# Designing a minibinder against a GFA family protein

The target is a GFA family protein from Pseudomonadota.

Target sequence: MLLKGSCHCRAVRFSVRSHTPVPYLHCYCSICRKTAGGSGSAINILGEAASLKITGKAHVAVYRPRRGLRHFCRKCGSALWISDARWAEWVYPFASALDTPLPVPRERQHILLDSKAPWVRVPSGGGEKRFRGYPREAIIDWHRKRKLLAP

Starting binder sequence: GSSGLSKRSLRYARRLLRRLVKALGDNKRFRRLARELLRALENSSDAKARKRGRKVFREFEREARAAKLSPEAEEALAALRTVAFMAFVMA

In silico complex, binder last:
């Protein structure tokens, strides 16, 4: 599935291919919480790094809190994608930066809750799974088991 | 398909694990868990290896946190946790 994304000011536009487009995995780590600027979590989509095409690359800024690189628009501040040279075949766009409609998840997982801000409410009930740390399935395994892989 | 982690990432993970095993007293249990974790990382393109790797890492982390770690060892554990997350979850 080809995913198209942009920053809010549209100085940066991009496309990336993903076989795992369902935005089911909510991360509550402090880096995601602080760099995304949202309501306490972020969702990253697993993409093929070789398929990443960027328009307006001169406007892409990079923040490196550890070894991973967080890419954002230097003009408007929009969080765009995460990359890491140690996993060079993958790239992780933020779901919030994607303009292509994503499949609506029937179930969600909430991870790294030990790092959640106290004011953030995590949904409860059927279809919501909560993890203090890491989940029990890789992104590709979660999609494959549910027959949700995209060509 | 993915073949798993790069040679660079595997060397990095091995360095972290050697440091952690030494900091934890270099006993047979930690050495075994480290070997199992490296094998899972080498094969992280395989679903069974990812599942085994998550299980082994949880065990390693639980045992390591039961011991009082120096700040340097805590930093190495945090770095290893990131490697495990990327290899076994974000794949």
């Amino acid at each position: 599935m080809l995913l198209k994304g942009s920053c809010h000011c549209r100085a940066v536009r991009f496309s990336v291919r993903s076989h795992t487009p369902v935005p089911y995995l909510h991360c509550y780590c402090s880096i995601c919480r602080k760099t995304a600027g949202g309501s306490g979590s972020a969702i990253n989509i697993l993409g093929e790094a070789a398929s990443l095409k960027i328009t307006g690359k001169a406007h892409v800024a990079v923040y490196r809190p550890r070894r991973g690189l967080r890419h954002f628009c230097r003009k408007c501040g929009s969080a765009l994608w995460i990359s890491d040279a140690r996993w060079a075949e993958w790239v992780y766009p933020f779901a919030s930066a994607l303009d292509t409609p994503l499949p609506v998840p029937r179930e969600r997982q909430h991870i790294l809750l030990d790092s959640k801000a106290p004011w953030v409410r995590v949904p409860s009930g059927g279809g919501e799974k909560r993890f203090r740390g890491y989940p029990r399935e890789a992104i590709i395994d979660w999609h494959r088991k549910r027959k949700l892989l995209a060509p | 398909g993915s073949s798993g982690l790069s040679k660079r990432s595997l060397r990095y993970a091995r360095r972290l694990l050697r440091r952690l095993v030494k900091a934890l007293g270099d006993n047979k249990r930690f050495r075994r868990l480290a070997r199992e974790l490296l094998r899972a990382l080498e094969n992280s393109s395989d679903a069974k290896a990812r599942k085994r790797g998550r299980k082994v890492f949880r065990e390693f982390e639980r045992e390591a946190r039961a011991a009082k770690l120096s700040p340097e060892a805590e930093e190495a554990l945090a770095a290893l946790r990131t490697v495990a997350f990327m290899a076994f979850v974000m794949a």

Every structure and outcome here is computed, with variants ranked by a score of the predicted interface and not by experiment.

## Lys51Ala/Ala91Gln

Problem: What follows from shortening a side chain in the binder's helix 3 and lengthening its last residue?

Solution: The variant ranks higher than the start and becomes the running best. Gln91 keeps the backbone hydrogen bonds to target Ile139 and Ile140 and adds packing against target Trp90. Position 51 has no steady contact before or after, so the new packing is a plausible, though not isolated, cause.

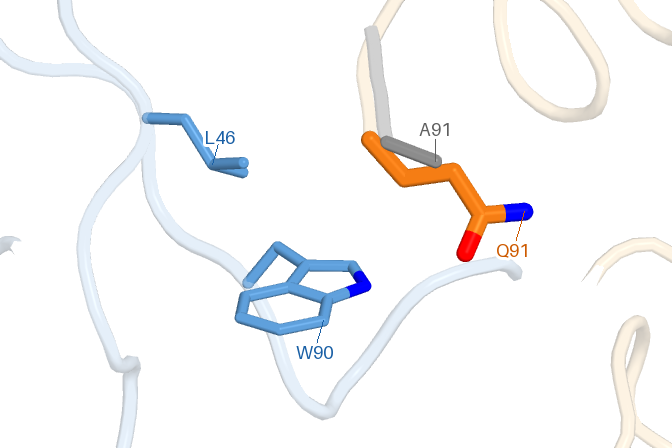
Ala91Gln is shown near target Leu46 and Trp90, with the old side chain gray, the new one orange and target residues blue. Here and below, any dashes link polar atoms that lie close in one sampled model; only those that persist from model to model count as bonds in the text.

## Arg81Gln/Ala87Pro

Problem: How does the binder fare with glutamine and proline in helix 4?

Solution: It ranks far lower, and no pose is confidently predicted. Binder Arg81 only grazed target Leu112, Gly133 and Tyr134, as Ala87 did target Trp87. Proline may disrupt the helix, although the lost charge could also matter.

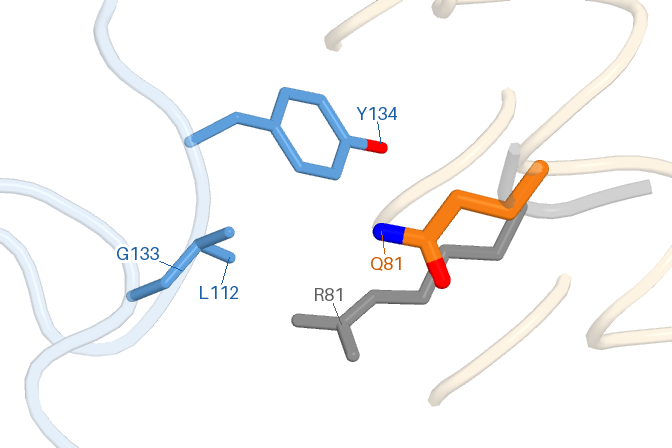
Arg81Gln is overlaid on the earlier pose beside target Leu112, Gly133 and Tyr134.

## Arg54Tyr/Ala79Asp

Problem: What do an aromatic ring in helix 3 and an acid in helix 4 do?

Solution: This pair is superior by the score and is carried forward. Binder Tyr54 still packs against target Arg136, though the hydrogen bond to its backbone goes. Asp79 forms a salt bridge with target Arg67, where alanine made no steady contact. Both changes plausibly suit this arginine-rich surface by making the binder less positive.

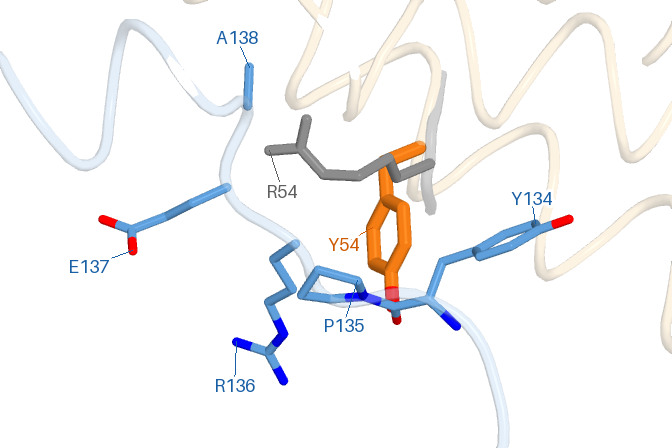
Arg54Tyr is shown beside the target loop from Tyr134 to Ala138.

## Gly4Ala/Val83Leu/Phe88Ile

Problem: Does it matter if the binder's N-terminal loop gains a methyl group and helix 4 changes its hydrophobic side chains?

Solution: The ranking is about level, so the running best stays. Leu83 reaches target Arg86 as well as Trp87, Ile88 packs against target Arg136, and Ala4 remains peripheral. Binder Arg81 gains a salt bridge to target Asp114, while binder Tyr12 leaves target Arg86. Gains and losses may cancel.

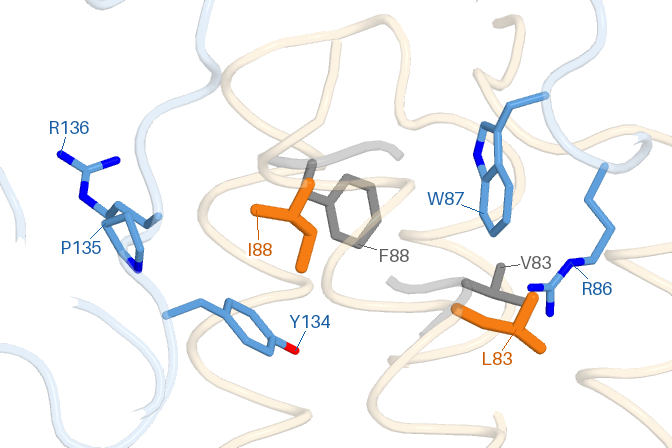
Phe88Ile and Val83Leu are shown with target Arg86, Trp87, Tyr134, Pro135 and Arg136.

## Arg81Met/Phe88Met

Problem: How do two methionines in helix 4 compare?

Solution: They rank lower and are dropped. Binder Arg81 packed against target Tyr134, which Met81 merely brushes, although binder Phe57 gains packing there. Position 88 stays marginal with either side chain. Losing the packing or charge of Arg81 may contribute.

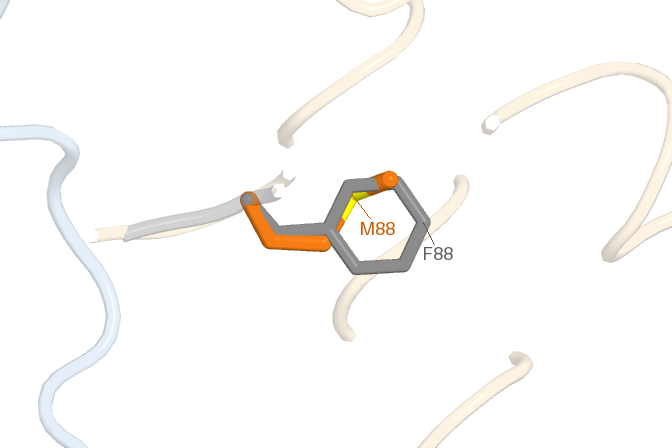
Phe88Met is shown with no target residue near enough to draw.

## Leu5Phe/Ala87Leu

Problem: What comes of larger hydrophobic residues in the N-terminal loop and helix 4?

Solution: The score is essentially unchanged, and neither mutation is kept. Phe5 gives up leucine's packing against target Trp87, while binder Ser6 gains a backbone hydrogen bond to target Glu89. Leu87, like alanine, hardly reaches target Trp87, so its extra bulk seems unused.

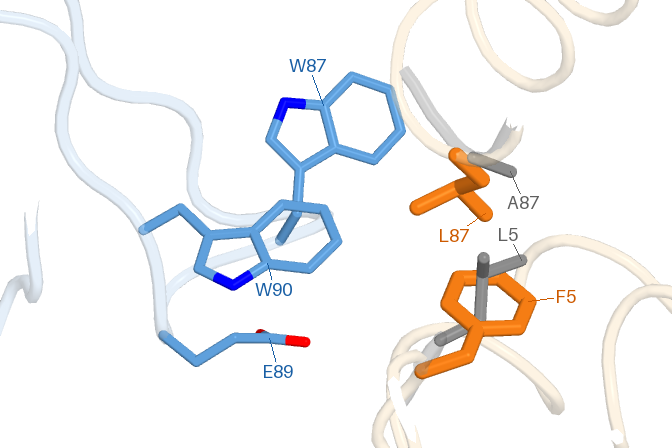
Leu5Phe and Ala87Leu are shown near target Trp87, Glu89 and Trp90.

## Lys55Asp/Arg81Lys/Phe85Tyr

Problem: What happens when a charge reversal in helix 3 accompanies two conservative swaps in helix 4?

Solution: The variant ranks far higher and becomes the running best. Asp55 forms a salt bridge with target Arg136, where lysine had no steady contact. Lys81 loses arginine's packing against target Tyr134, while Tyr85 stays on that ring but leaves target Ile111.

Binder Ala51 and Glu75 gain backbone hydrogen bonds to target Arg136 and Arg66, respectively, and binder Arg58 no longer sits near the like-charged Arg136. Better charge matching is a likely reason, but no mutation is tested alone.

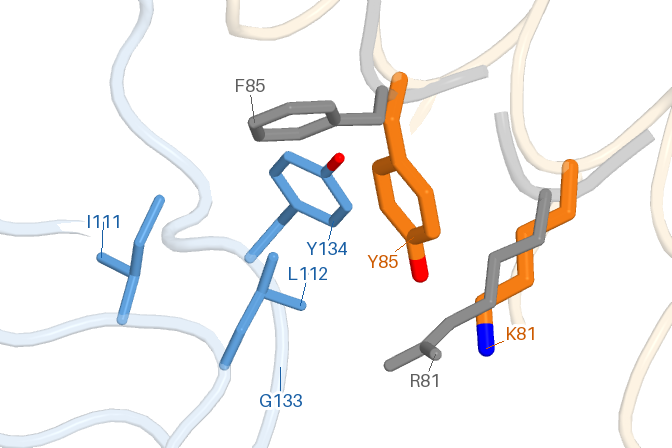
Phe85Tyr and Arg81Lys are shown with target Ile111, Leu112, Gly133 and Tyr134.

## Ala51Ile/Asp55Phe

Problem: How does helix 3 respond to two bulky hydrophobic residues?

Solution: The result is inferior by the score and is set aside. Phe55 trades the salt bridge with target Arg136 for packing, and Ile51 loses the backbone hydrogen bond to the same residue. That arginine appears to prefer polar partners here.

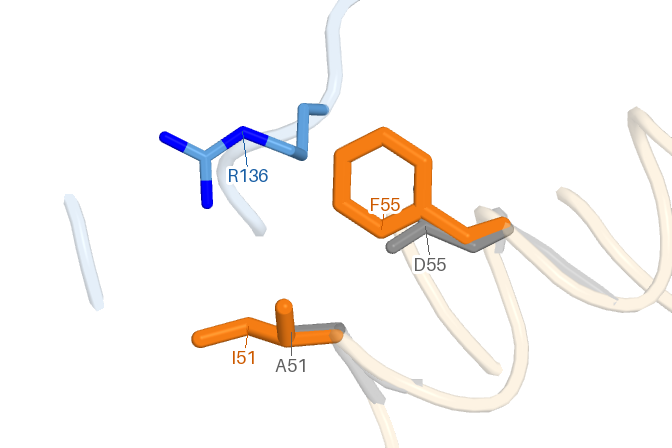
Asp55Phe and Ala51Ile are shown around target Arg136.

## Tyr54Arg/Asp79Ala

Problem: What if these binder positions return to their starting residues?

Solution: The reversal ranks far lower, so Tyr54 and Asp79 stay. Ala79 loses a salt bridge, by now with target Arg66. Tyr54 was hydrogen-bonded to the backbone of target Tyr134 and packed against Pro135 and Arg136, whereas Arg54 engages only Arg136. Binder Ala51 and Asp55 also lose their links to that arginine, suggesting that these contacts support one another.

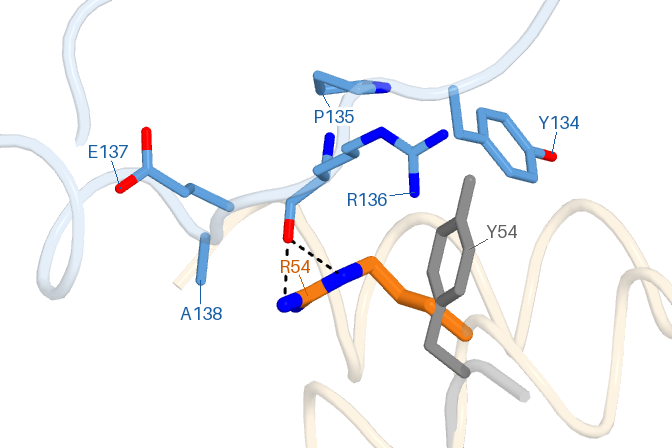
Tyr54Arg is shown against target residues Tyr134 through Ala138.

## Tyr85Leu/Val89Glu

Problem: What is the effect of leucine and glutamate late in helix 4?

Solution: The variant is far inferior by the score, and its placement is uncertain. Both original residues packed against target Tyr134, and binder Val89 also met target Pro135 and bonded backbone to backbone with Ile139. Removing a ring and placing a charge on this largely nonpolar patch could each be costly.

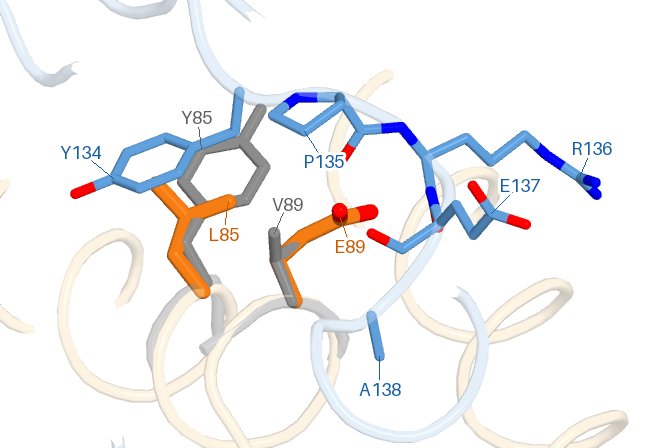
Val89Glu and Tyr85Leu are overlaid on the earlier pose beside target Tyr134 through Ala138.

## Ala78Asp/Met86Ala

Problem: How does helix 4 fare with another acid and a shortened side chain?

Solution: This variant ranks higher and takes over as the running best. Asp78, like alanine, makes no steady contact. Ala86 packs against target Trp87 and Trp90, where methionine met Trp87 and Tyr92. Binder Ser9 and Thr82 gain hydrogen bonds to target Glu89 and Trp87, respectively. The smaller residue may let the helix settle better, though the added charge could also help.

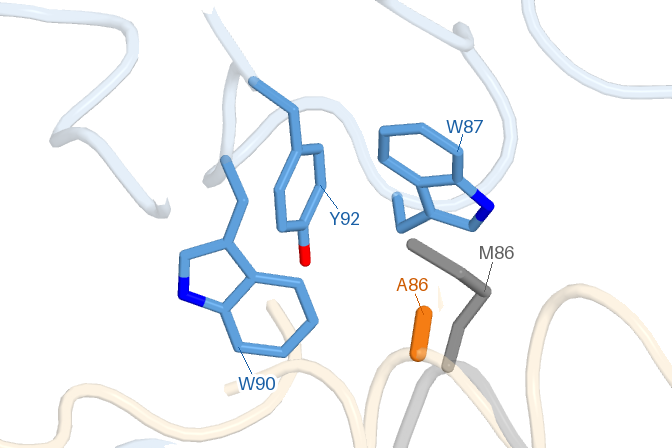
Met86Ala is shown among target Trp87, Trp90 and Tyr92.

## Gly4Ala/Leu5Met/Tyr54Leu

Problem: What results from altering the N-terminal loop and putting leucine in helix 3?

Solution: These mutations rank lower and are discarded. Ala4 stays marginal, and Met5 loses the packing against target Trp90. Leu54 still touches target Arg136, but loses Tyr134 and Pro135, including the hydrogen bond. Leucine probably cannot replace tyrosine's reach and hydroxyl, although the loop changes may share responsibility.

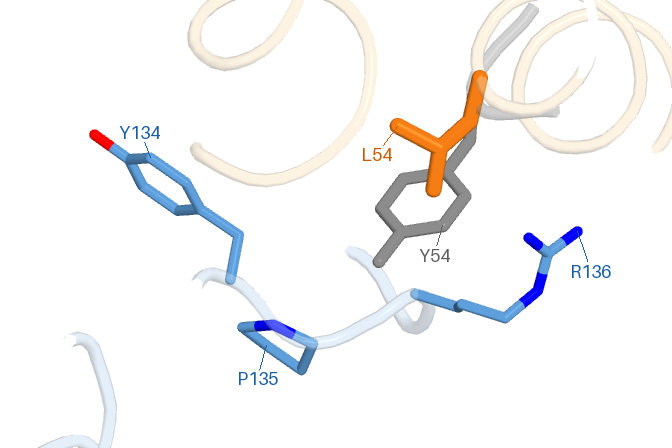
Tyr54Leu is shown beside target Tyr134, Pro135 and Arg136.

## Gly4Ile/Glu75Asp/Val89Ile

Problem: How do isoleucine in the N-terminal loop and two conservative swaps in helix 4 perform?

Solution: Together they rank far lower, leaving the running best unchanged. Ile4 gains packing against target Trp90, Asp75 retains the salt bridge to target Arg66, and Ile89 adds contact with target Arg136. Elsewhere, binder Ala51 and Thr82 lose hydrogen bonds and binder Tyr54 packs less extensively. A subtle shift in fit is possible, but the contacts do not explain so large a drop.

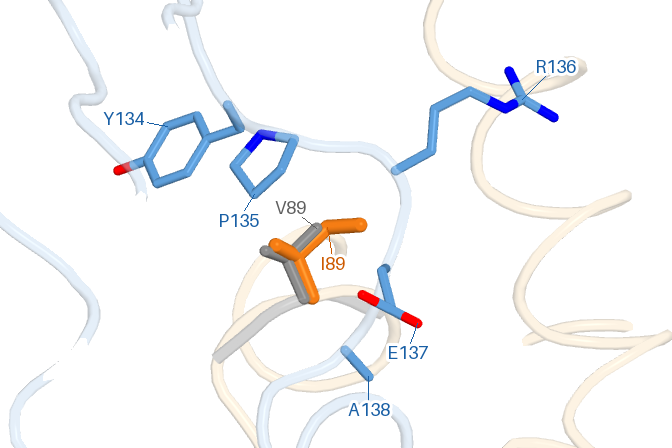
Val89Ile is shown next to the target segment from Tyr134 to Ala138.

## Ala47Leu/Arg50Trp

Problem: What do leucine and tryptophan do earlier in helix 3?

Solution: The design ranks far lower and has no reliable predicted pose. Binder Arg50 formed a salt bridge with target Asp141, despite lying near target Arg144, and Ala47 just reached the same aspartate. Losing the charge pair or crowding this spot may be responsible.

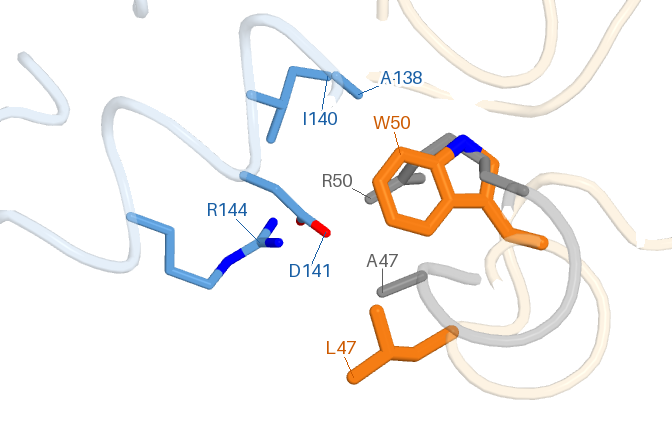
Arg50Trp and Ala47Leu are shown with target Ala138, Ile140, Asp141 and Arg144.

## Tyr54Gln/Gln91Leu

Problem: What happens with glutamine in helix 3 and leucine at the binder's C-terminus?

Solution: By the score, this pair is far inferior and is not kept. Leu91 preserves glutamine's contacts with target Trp90, Ile139 and Ile140. Gln54 engages only target Arg136, losing Tyr134 and Pro135, while binder Leu5, Ser9 and Thr82 also lose contacts. Every replacement of Tyr54 accompanies a lower ranking, which suggests the ring matters, though another mutation is always present.

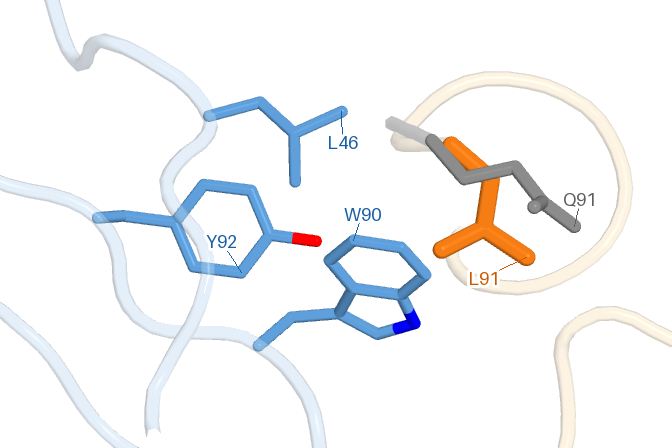
Gln91Leu is shown near target Leu46, Trp90 and Tyr92.

## The final design

The overall best carries Lys51Ala/Arg54Tyr/Lys55Asp/Ala78Asp/Ala79Asp/Arg81Lys/Phe85Tyr/Met86Ala/Ala91Gln. It ranks far higher than the start, and its interface is confidently predicted.

Final binder sequence: GSSGLSKRSLRYARRLLRRLVKALGDNKRFRRLARELLRALENSSDAKARARGYDVFREFEREARAAKLSPEAEEALDDLKTVAYAAFVMQ

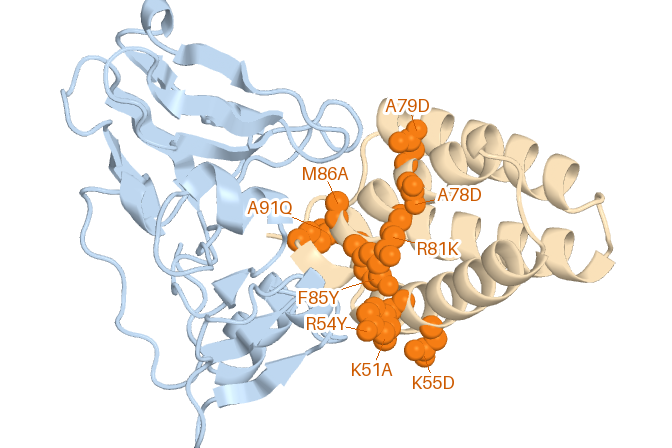
The final complex shows the target in pale blue and the binder in pale orange, with side chains that differ from the start as orange spheres.

## What this target wants from a binder

The predictions favor complementary charges: acids at binder position 55 for target Arg136, at 75 for Arg66 and at 79 for Arg66 and Arg86, with arginine at 50 for target Asp141.

Against the target's Tyr134 to Arg136 loop, they favor binder Tyr54, an aromatic residue at 85, valine at 89 and a small residue at 51. Beside target Trp87 and Trp90, the best model places a small Ala86, with hydrogen bonding from binder Thr82 and Ser9 nearby. The backbones of binder residues 89 and 91 pair with target Ile139, and binder Met90, never varied, packs against target Leu25, Tyr92, Tyr134 and Ile139.

Since mutations come in groups, the cautions are inferences. The predictions argue against proline within helix 4, charge at binder position 89, replacing Tyr54, and trading salt bridges for hydrophobic bulk.